Side-chain swaps in a nanobody designed against MazF

The target is the Staphylococcus endoribonuclease MazF: MVEQYKIIDVNLDPILGREKGKYRPCVVLSRTSFNDKTSLVWVSPITSRPVKYPTDVALKTMEHHIKGTIDVGQIRTLDLSTRHYRVVDSVSHEVMHKIDDIITNILKIESPQRHL

The starting nanobody (VHH) is: EVQLVESGGGVVQPGGSLRLSCAASGFTFEFDGMSWVRQAPGKGPEWVSWILSEGLGAFYADSVKGRFTISRDNSKNTLYLQMNSLRPEDTALYYCARDRIITGEQVIDYSSQGTLVTVSS

Backbone model:
């Protein structure tokens, strides 16, 4: 299956068929062991829009083939057993840490108010 | 119906340049990756270049890296191949194709007649 922090080119809408489905590069967020056991991946899409939101990350990659903005706030689950995809690059180590920080901060258990 | 129409081929001397165009219709151009494929006389097809949707990434065969540049203009539904420093071995019929992943392997959906590039003195 696909490894964590690979970038895959994938059809996001396979139900619409190949004539109408949209292909988009996506960053694989979920751990490799999860991906292997479930055939699912969690992904964030890469877009051409500039960085605008605190959850956006400017993409840097290991092979320098891909550019754009990672929309980290838009996480999708894809079933790769029903989809075709191609690995096209890997996220740089620096960007891995930025993504990890953003996701971790979004998912933190909110602290109760001091007053209770 | 999907249609891809190539143009811009011709005869050039070694070291010359050409820019190929591919006009696309019958599908949502921006949703697809696009490729250039060439076929030299007496040879099988050879993948030349591939560009992701929205132009987010571009890839090249080793034989053309540094000399050819793939680009797209989604507002015009047009794919381009800028070919510089042309060599006799670049002589071929050039096709554009939608690069849709149908299996776990790369599959190119041919639907055109191509444009001929001849590099000779």
């Amino acid at each position: 299956m696909v490894e964590q922090y690979k970038i895959i080119d994938v059809n996001l809408d396979p139900i619409l068929g190949r004539e109408k489905g949209k292909y988009r590069p996506c960053v694989v967020l979920s751990r490799t062991s999860f991906n292997d056991k479930t055939s699912l991946v969690w992904v964030s899409p890469i877009t051409s829009r500039p960085v605008k939101y605190p959850t956006d990350v400017a993409l840097k990659t290991m092979e320098h083939h891909i550019k754009g903005t990672i929309d980290v706030g838009q996480i999708r689950t894809l079933d790769l057993s029903t989809r075709h995809y191609r690995v096209v690059d890997s996220v740089s180590h620096e960007v891995m840490h930025k993504i990890d920080d953003i996701i971790t901060n979004i998912l933190k258990i909110e602290s109760p108010q001091r007053h209770l | 119906e999907v249609q891809l129409v190539e143009s811009g081929g011709g005869v050039v001397q070694p070291g010359g340049s050409l820019r190929l165009s591919c006009a696309a219709s019958g599908f949502t151009f921006e949703f697809d990756g696009m490729s250039w494929v060439r076929q030299a006389p007496g040879k099988g097809p050879e993948w030349v270049s591939w560009i992701l949707s929205e132009g987010l990434g571009a890839f090249y065969a080793d034989s053309v890296k540094g000399r050819f540049t793939i680009s797209r203009d989604n507002s015009k539904n047009t794919l381009y191949l800028q070919m510089n420093s042309l060599r006799p071995e670049d002589t071929a019929l050039y096709y554009c194709a939608r690069d849709r992943i149908i299996t776990g392997e790369q599959v190119i959906d041919y639907s055109s007649q191509g444009t001929l590039v001849t590099v000779s003195s």

The site on MazF combines strand residues, including D9, Y23 to P25, I46, T47, H84 to R86 and V88, with loop residues E19 to K22, S48 and H65 to G68. All structures and binding outcomes here are computational estimates, and none has been measured. Numbering runs sequentially along each chain, without an antibody scheme, and every swap is in the binder.

1. Q: The starting design cannot be placed reliably on MazF, so binder E54 has no assignable contacts. What does E54M do?
A: Predicted binding is reduced, and the start remains the best design so far. The placement is still uncertain, so contacts offer no explanation.

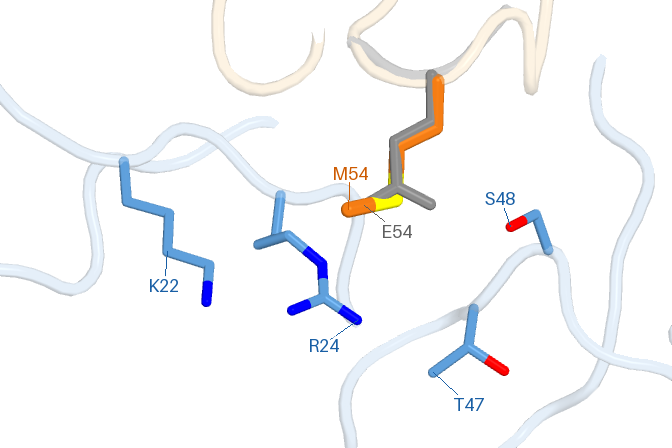
E54M, with the old side chain gray, the new one orange, and target K22, R24, T47 and S48 blue. The close-ups each come from a single predicted structure, whose polar contacts are dashed; some don't hold up in repeat predictions, and the text doesn't count them.

2. Q: Binder L56 likewise has no assignable partners. How does L56E fare?
A: This candidate is a poorer predicted binder and is dropped. It has no dependable pose either, leaving the cause open.

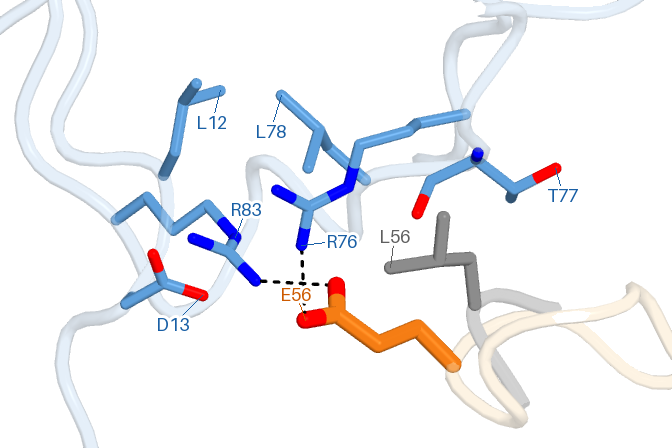
L56E, with the old binder laid onto the new pose, near target L12, D13, R76, T77, L78 and R83.

3. Q: With the old residues' contacts still unknown, what comes of F31H+T103N?
A: The modelled interface improves, and this becomes the best design so far. A credible pose appears: binder H31 rests against target K22 and pairs backbones with target Y23, while binder N103 hydrogen-bonds through its backbone to target H84. The swaps arrive together, so neither takes sole credit.

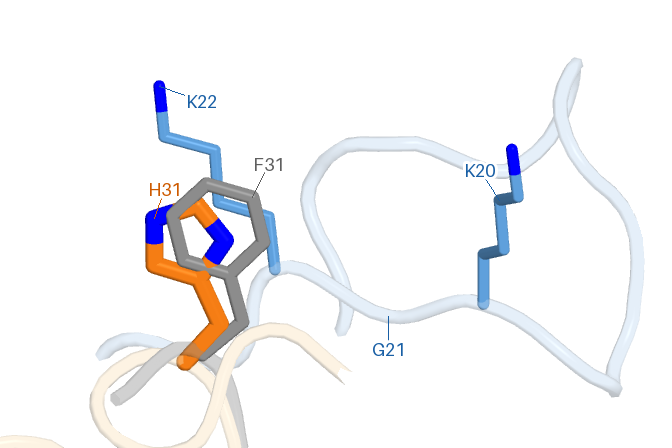
F31H beside target K20, G21 and K22.

4. Q: Binder S53 hydrogen-bonds to the backbone of target Y23, and binder N103 has its backbone bond to target H84. What about S53N+N103H?
A: The calculation strongly disfavors the pair, and neither is kept. The pose becomes uncertain. Asparagine may be too long to replace serine's hydroxyl, though the histidine could also be responsible.

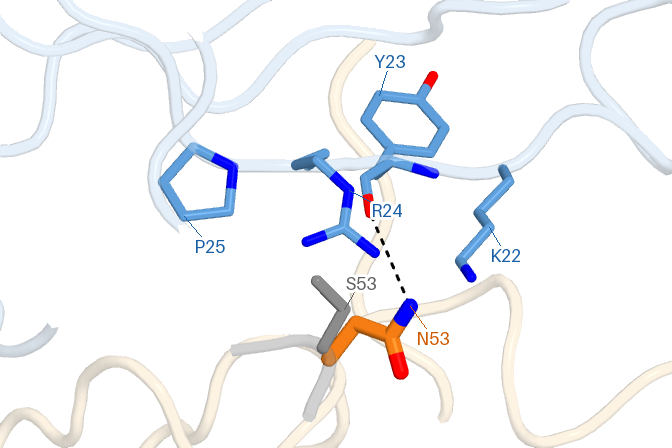
S53N among target K22, Y23, R24 and P25.

5. Q: Binder D32 only grazes target G21 and Y23. What happens with D32G?
A: The modelled interface deteriorates, so aspartate stays. Glycine makes no lasting contact; elsewhere, binder I102 meets target R18 and binder R100 stops packing against target Y23. Removing the side chain may loosen the loop.

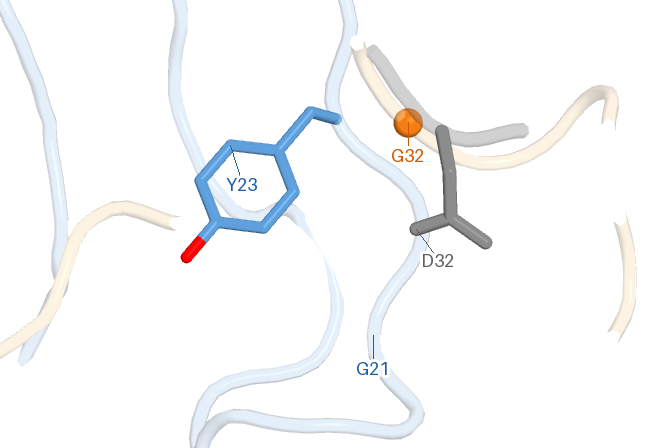
D32G next to target G21 and Y23.

6. Q: From the same light contact with target G21 and Y23, where does D32Y lead?
A: It gives a better predicted binder and is carried forward. Tyrosine lies against both residues, probably covering surface that aspartate and glycine cannot. Binder R100 again loses its packing with target Y23, so that loss alone is unlikely to explain the glycine result.

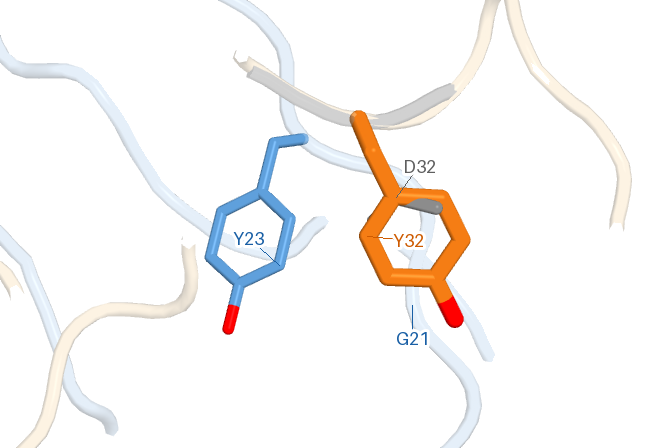
D32Y next to target G21 and Y23.

7. Q: Binder F59 sits against target H65, I66 and V88, and the backbone of binder N103 bonds to target H84. How does F59Y+N103T compare?
A: Predicted binding is reduced, and the pair is set aside. Threonine keeps the backbone bond. Tyrosine retains target H65 but trades packing with target I66 and V88 for a hydrogen bond to the latter's backbone. Binder L52 gains target I66, while binder E54 loses its bond to target S48. The lost nonpolar contact may matter, but neither swap is isolated.

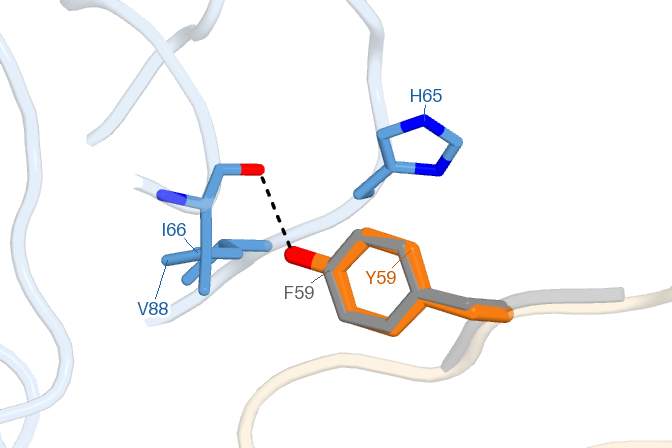
F59Y with target H65, I66 and V88.

8. Q: Binder L52 leans on target D9 and P25, while binder G104 skims target Y85 and R86. What does L52D+G104K bring?
A: The candidate is a much poorer predicted binder and is discarded. It cannot be placed reliably. A carboxylate beside target D9 and a lysine beside target R86 could each cause like-charge repulsion.

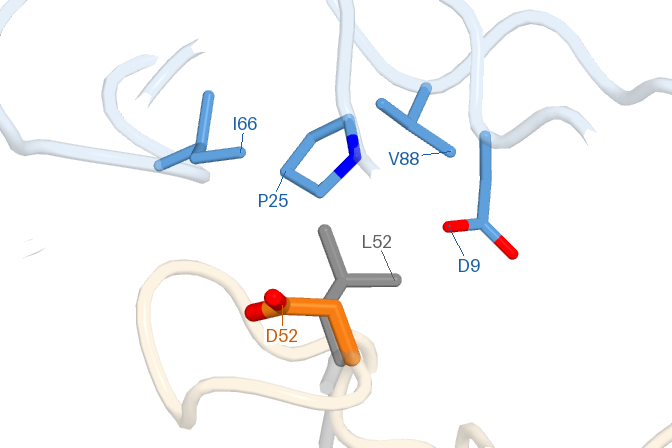
L52D near target D9, P25, I66 and V88.

9. Q: Binder R100 now only brushes target N11, G21 and Y23. What is the effect of R100F?
A: It is disfavored by the calculation, and arginine stays. The ring settles against target H84, which gains a backbone bond from binder I101 but loses its contacts with binder I102 and N103. Binder L52 also gains target I66. The rearrangement seems to cost more than it returns.

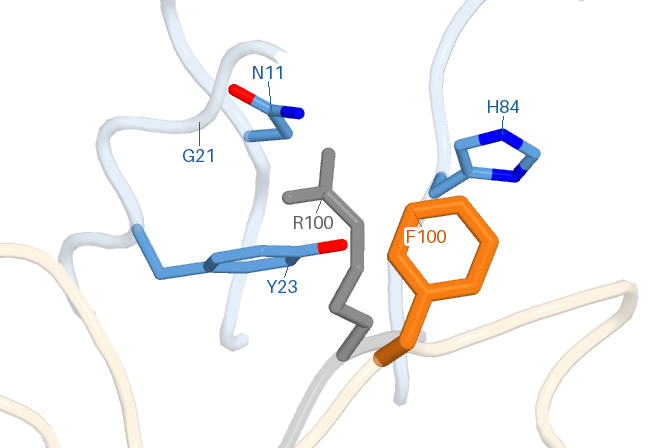
R100F with target N11, G21, Y23 and H84.

10. Q: Binder N103 bonds to target H84 through its backbone. Does N103Y make a difference?
A: The modelled interface deteriorates sharply, so asparagine is retained. Tyrosine hardly reaches target H84, and binder L56, I101 and I102 lose interactions with target T47, Y23 and H84, respectively. The bulky ring probably displaces the loop: even a backbone contact can depend on its side chain.

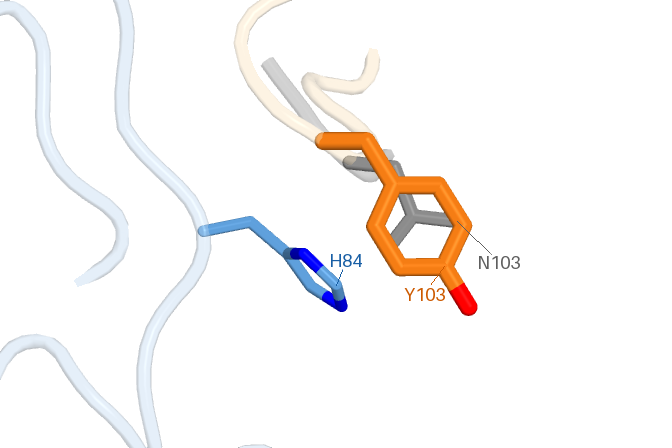
N103Y beside target H84.

11. Q: Binder G57 makes only glancing contact with target H65 and I66. What follows from G57Q?
A: Predicted binding is greatly reduced, and the swap is dropped. No trustworthy pose remains. The loop may lack room here, or need a backbone shape that glycine adopts most easily.

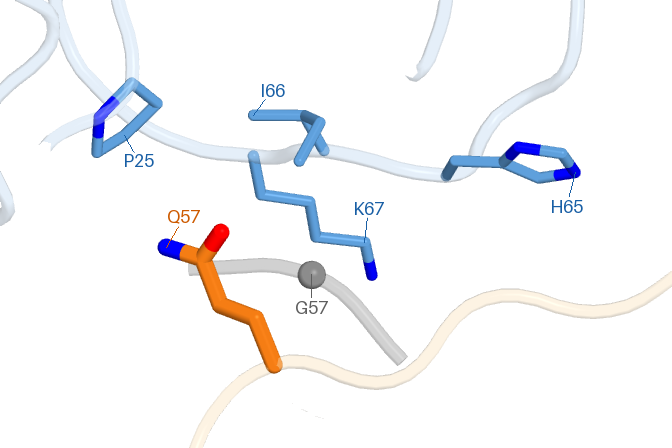
G57Q among target P25, H65, I66 and K67.

12. Q: What about G57A, which adds just a methyl group beside target H65 and I66?
A: This too is strongly disfavored by the calculation, and glycine stays. Alanine presses against target I66, but binder A58 loses its backbone pairing with target H65. Both results suggest that glycine lets the neighboring backbone line up with MazF.

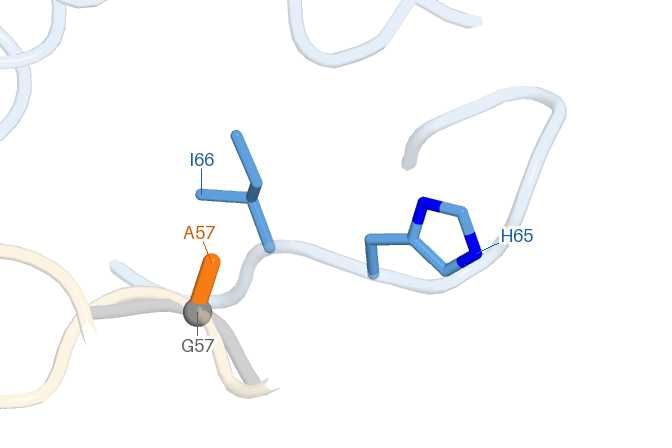
G57A next to target H65 and I66.

13. Q: Binder A58 pairs backbones with target H65. How does A58L do?
A: Predicted binding is improved, making this the best design so far. Leucine keeps the pairing and adds hydrogen bonding from its backbone to target H65, although binder L52 comes away from target P25. Since the gain involves backbone, the side chain may help indirectly by steadying this segment.

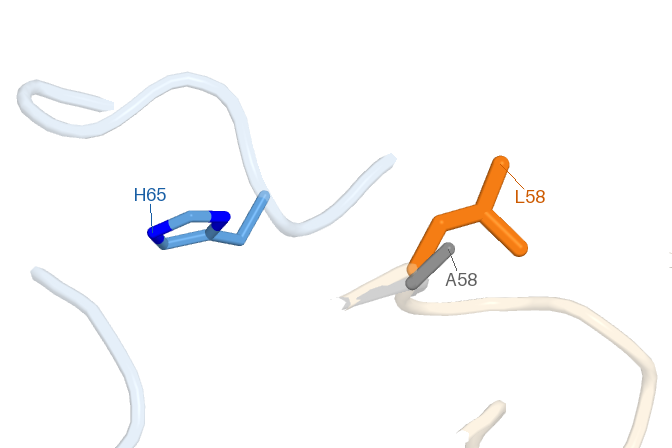
A58L beside target H65.

14. Q: Binder R100 lightly touches target N11, K20, G21 and Y23. What does R100I do?
A: Predicted binding is essentially unchanged, and the swap is not adopted. Isoleucine fits against target Y23, apparently for little net gain.

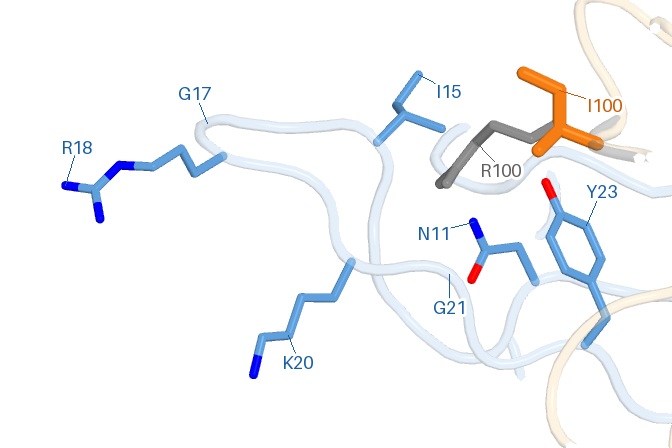
R100I with target residues including N11, K20, G21 and Y23.

15. Q: Binder H31 rests on target K22 and pairs backbones with target Y23. What if H31F restores the starting residue?
A: The modelled interface is about as good as before, and histidine stays. Phenylalanine makes the same contacts, so either ring seems to serve. This hints that T103N mattered more in candidate 3, although the surrounding design has since changed.

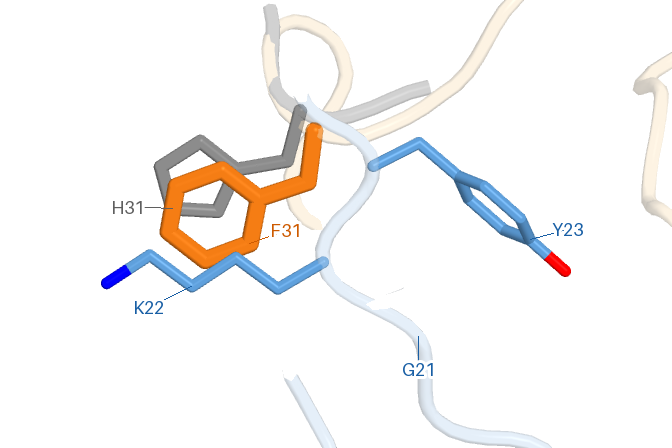
H31F near target G21, K22 and Y23.

16. Q: Binder S53 hydrogen-bonds to the backbone of target Y23. How does S53W fare?
A: It yields a far poorer predicted binder and is rejected. The placement becomes unreliable. Together with the candidate containing S53N, this suggests a tight spot suited to a small hydroxyl side chain.

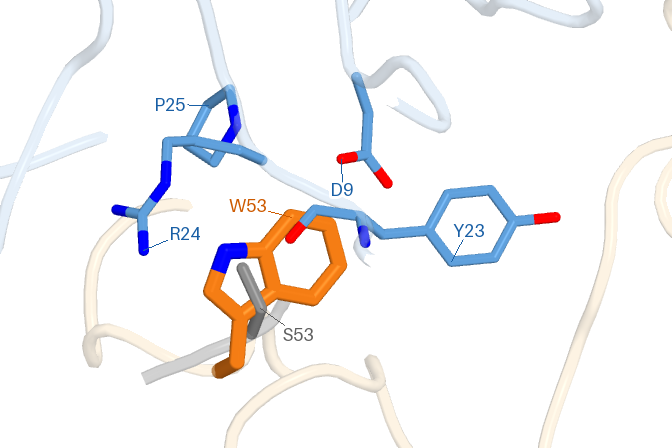
S53W, with the variant laid onto the earlier design's pose, near target D9, Y23, R24 and P25.

The overall best is candidate 13, carrying F31H+D32Y+A58L+T103N. It is a far better predicted binder than the start, with an interface modelled at moderate confidence.

Its sequence is: EVQLVESGGGVVQPGGSLRLSCAASGFTFEHYGMSWVRQAPGKGPEWVSWILSEGLGLFYADSVKGRFTISRDNSKNTLYLQMNSLRPEDTALYYCARDRIINGEQVIDYSSQGTLVTVSS

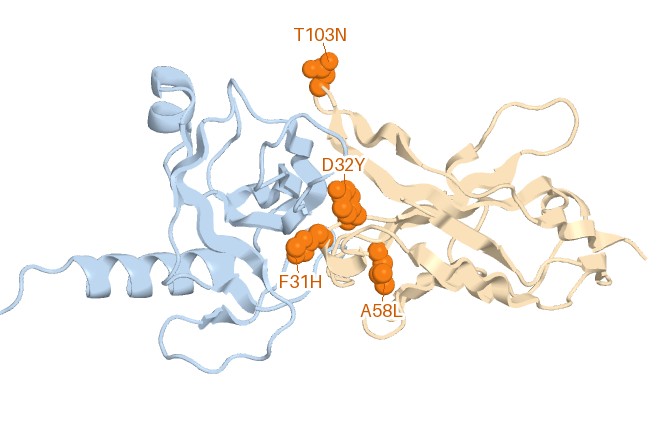
The whole final complex, with the target pale blue, the binder pale orange and side chains that differ from the start as orange spheres.

What, then, does MazF want from a binder? The predictions favor backbone hydrogen bonds flanked by packing. Along target G21 to Y23, they favor histidine or phenylalanine at binder position 31, tyrosine at 32 and a small serine at 53. Beside target H65 and I66, they favor glycine at binder position 57, leucine at 58 and probably phenylalanine at 59. At target H84, they favor binder N103.

Other contacts carry the final model, though their alternatives are less explored. Binder L52 lies against target D9, and binder E54 forms a salt bridge with target R24 and a hydrogen bond with target S48. Binder L56 nestles among target P25 and I46 to S48, and binder I101 spans target D9, Y23 and H84 to R86. Binder I102 meets target H84, and binder Q106 bonds to target R86.

The calculations argue against adding a side chain at binder position 57, removing one at 32, or placing large rings at 53, 100 or 103. Less certainly, they also disfavor like charges facing target D9 or R86.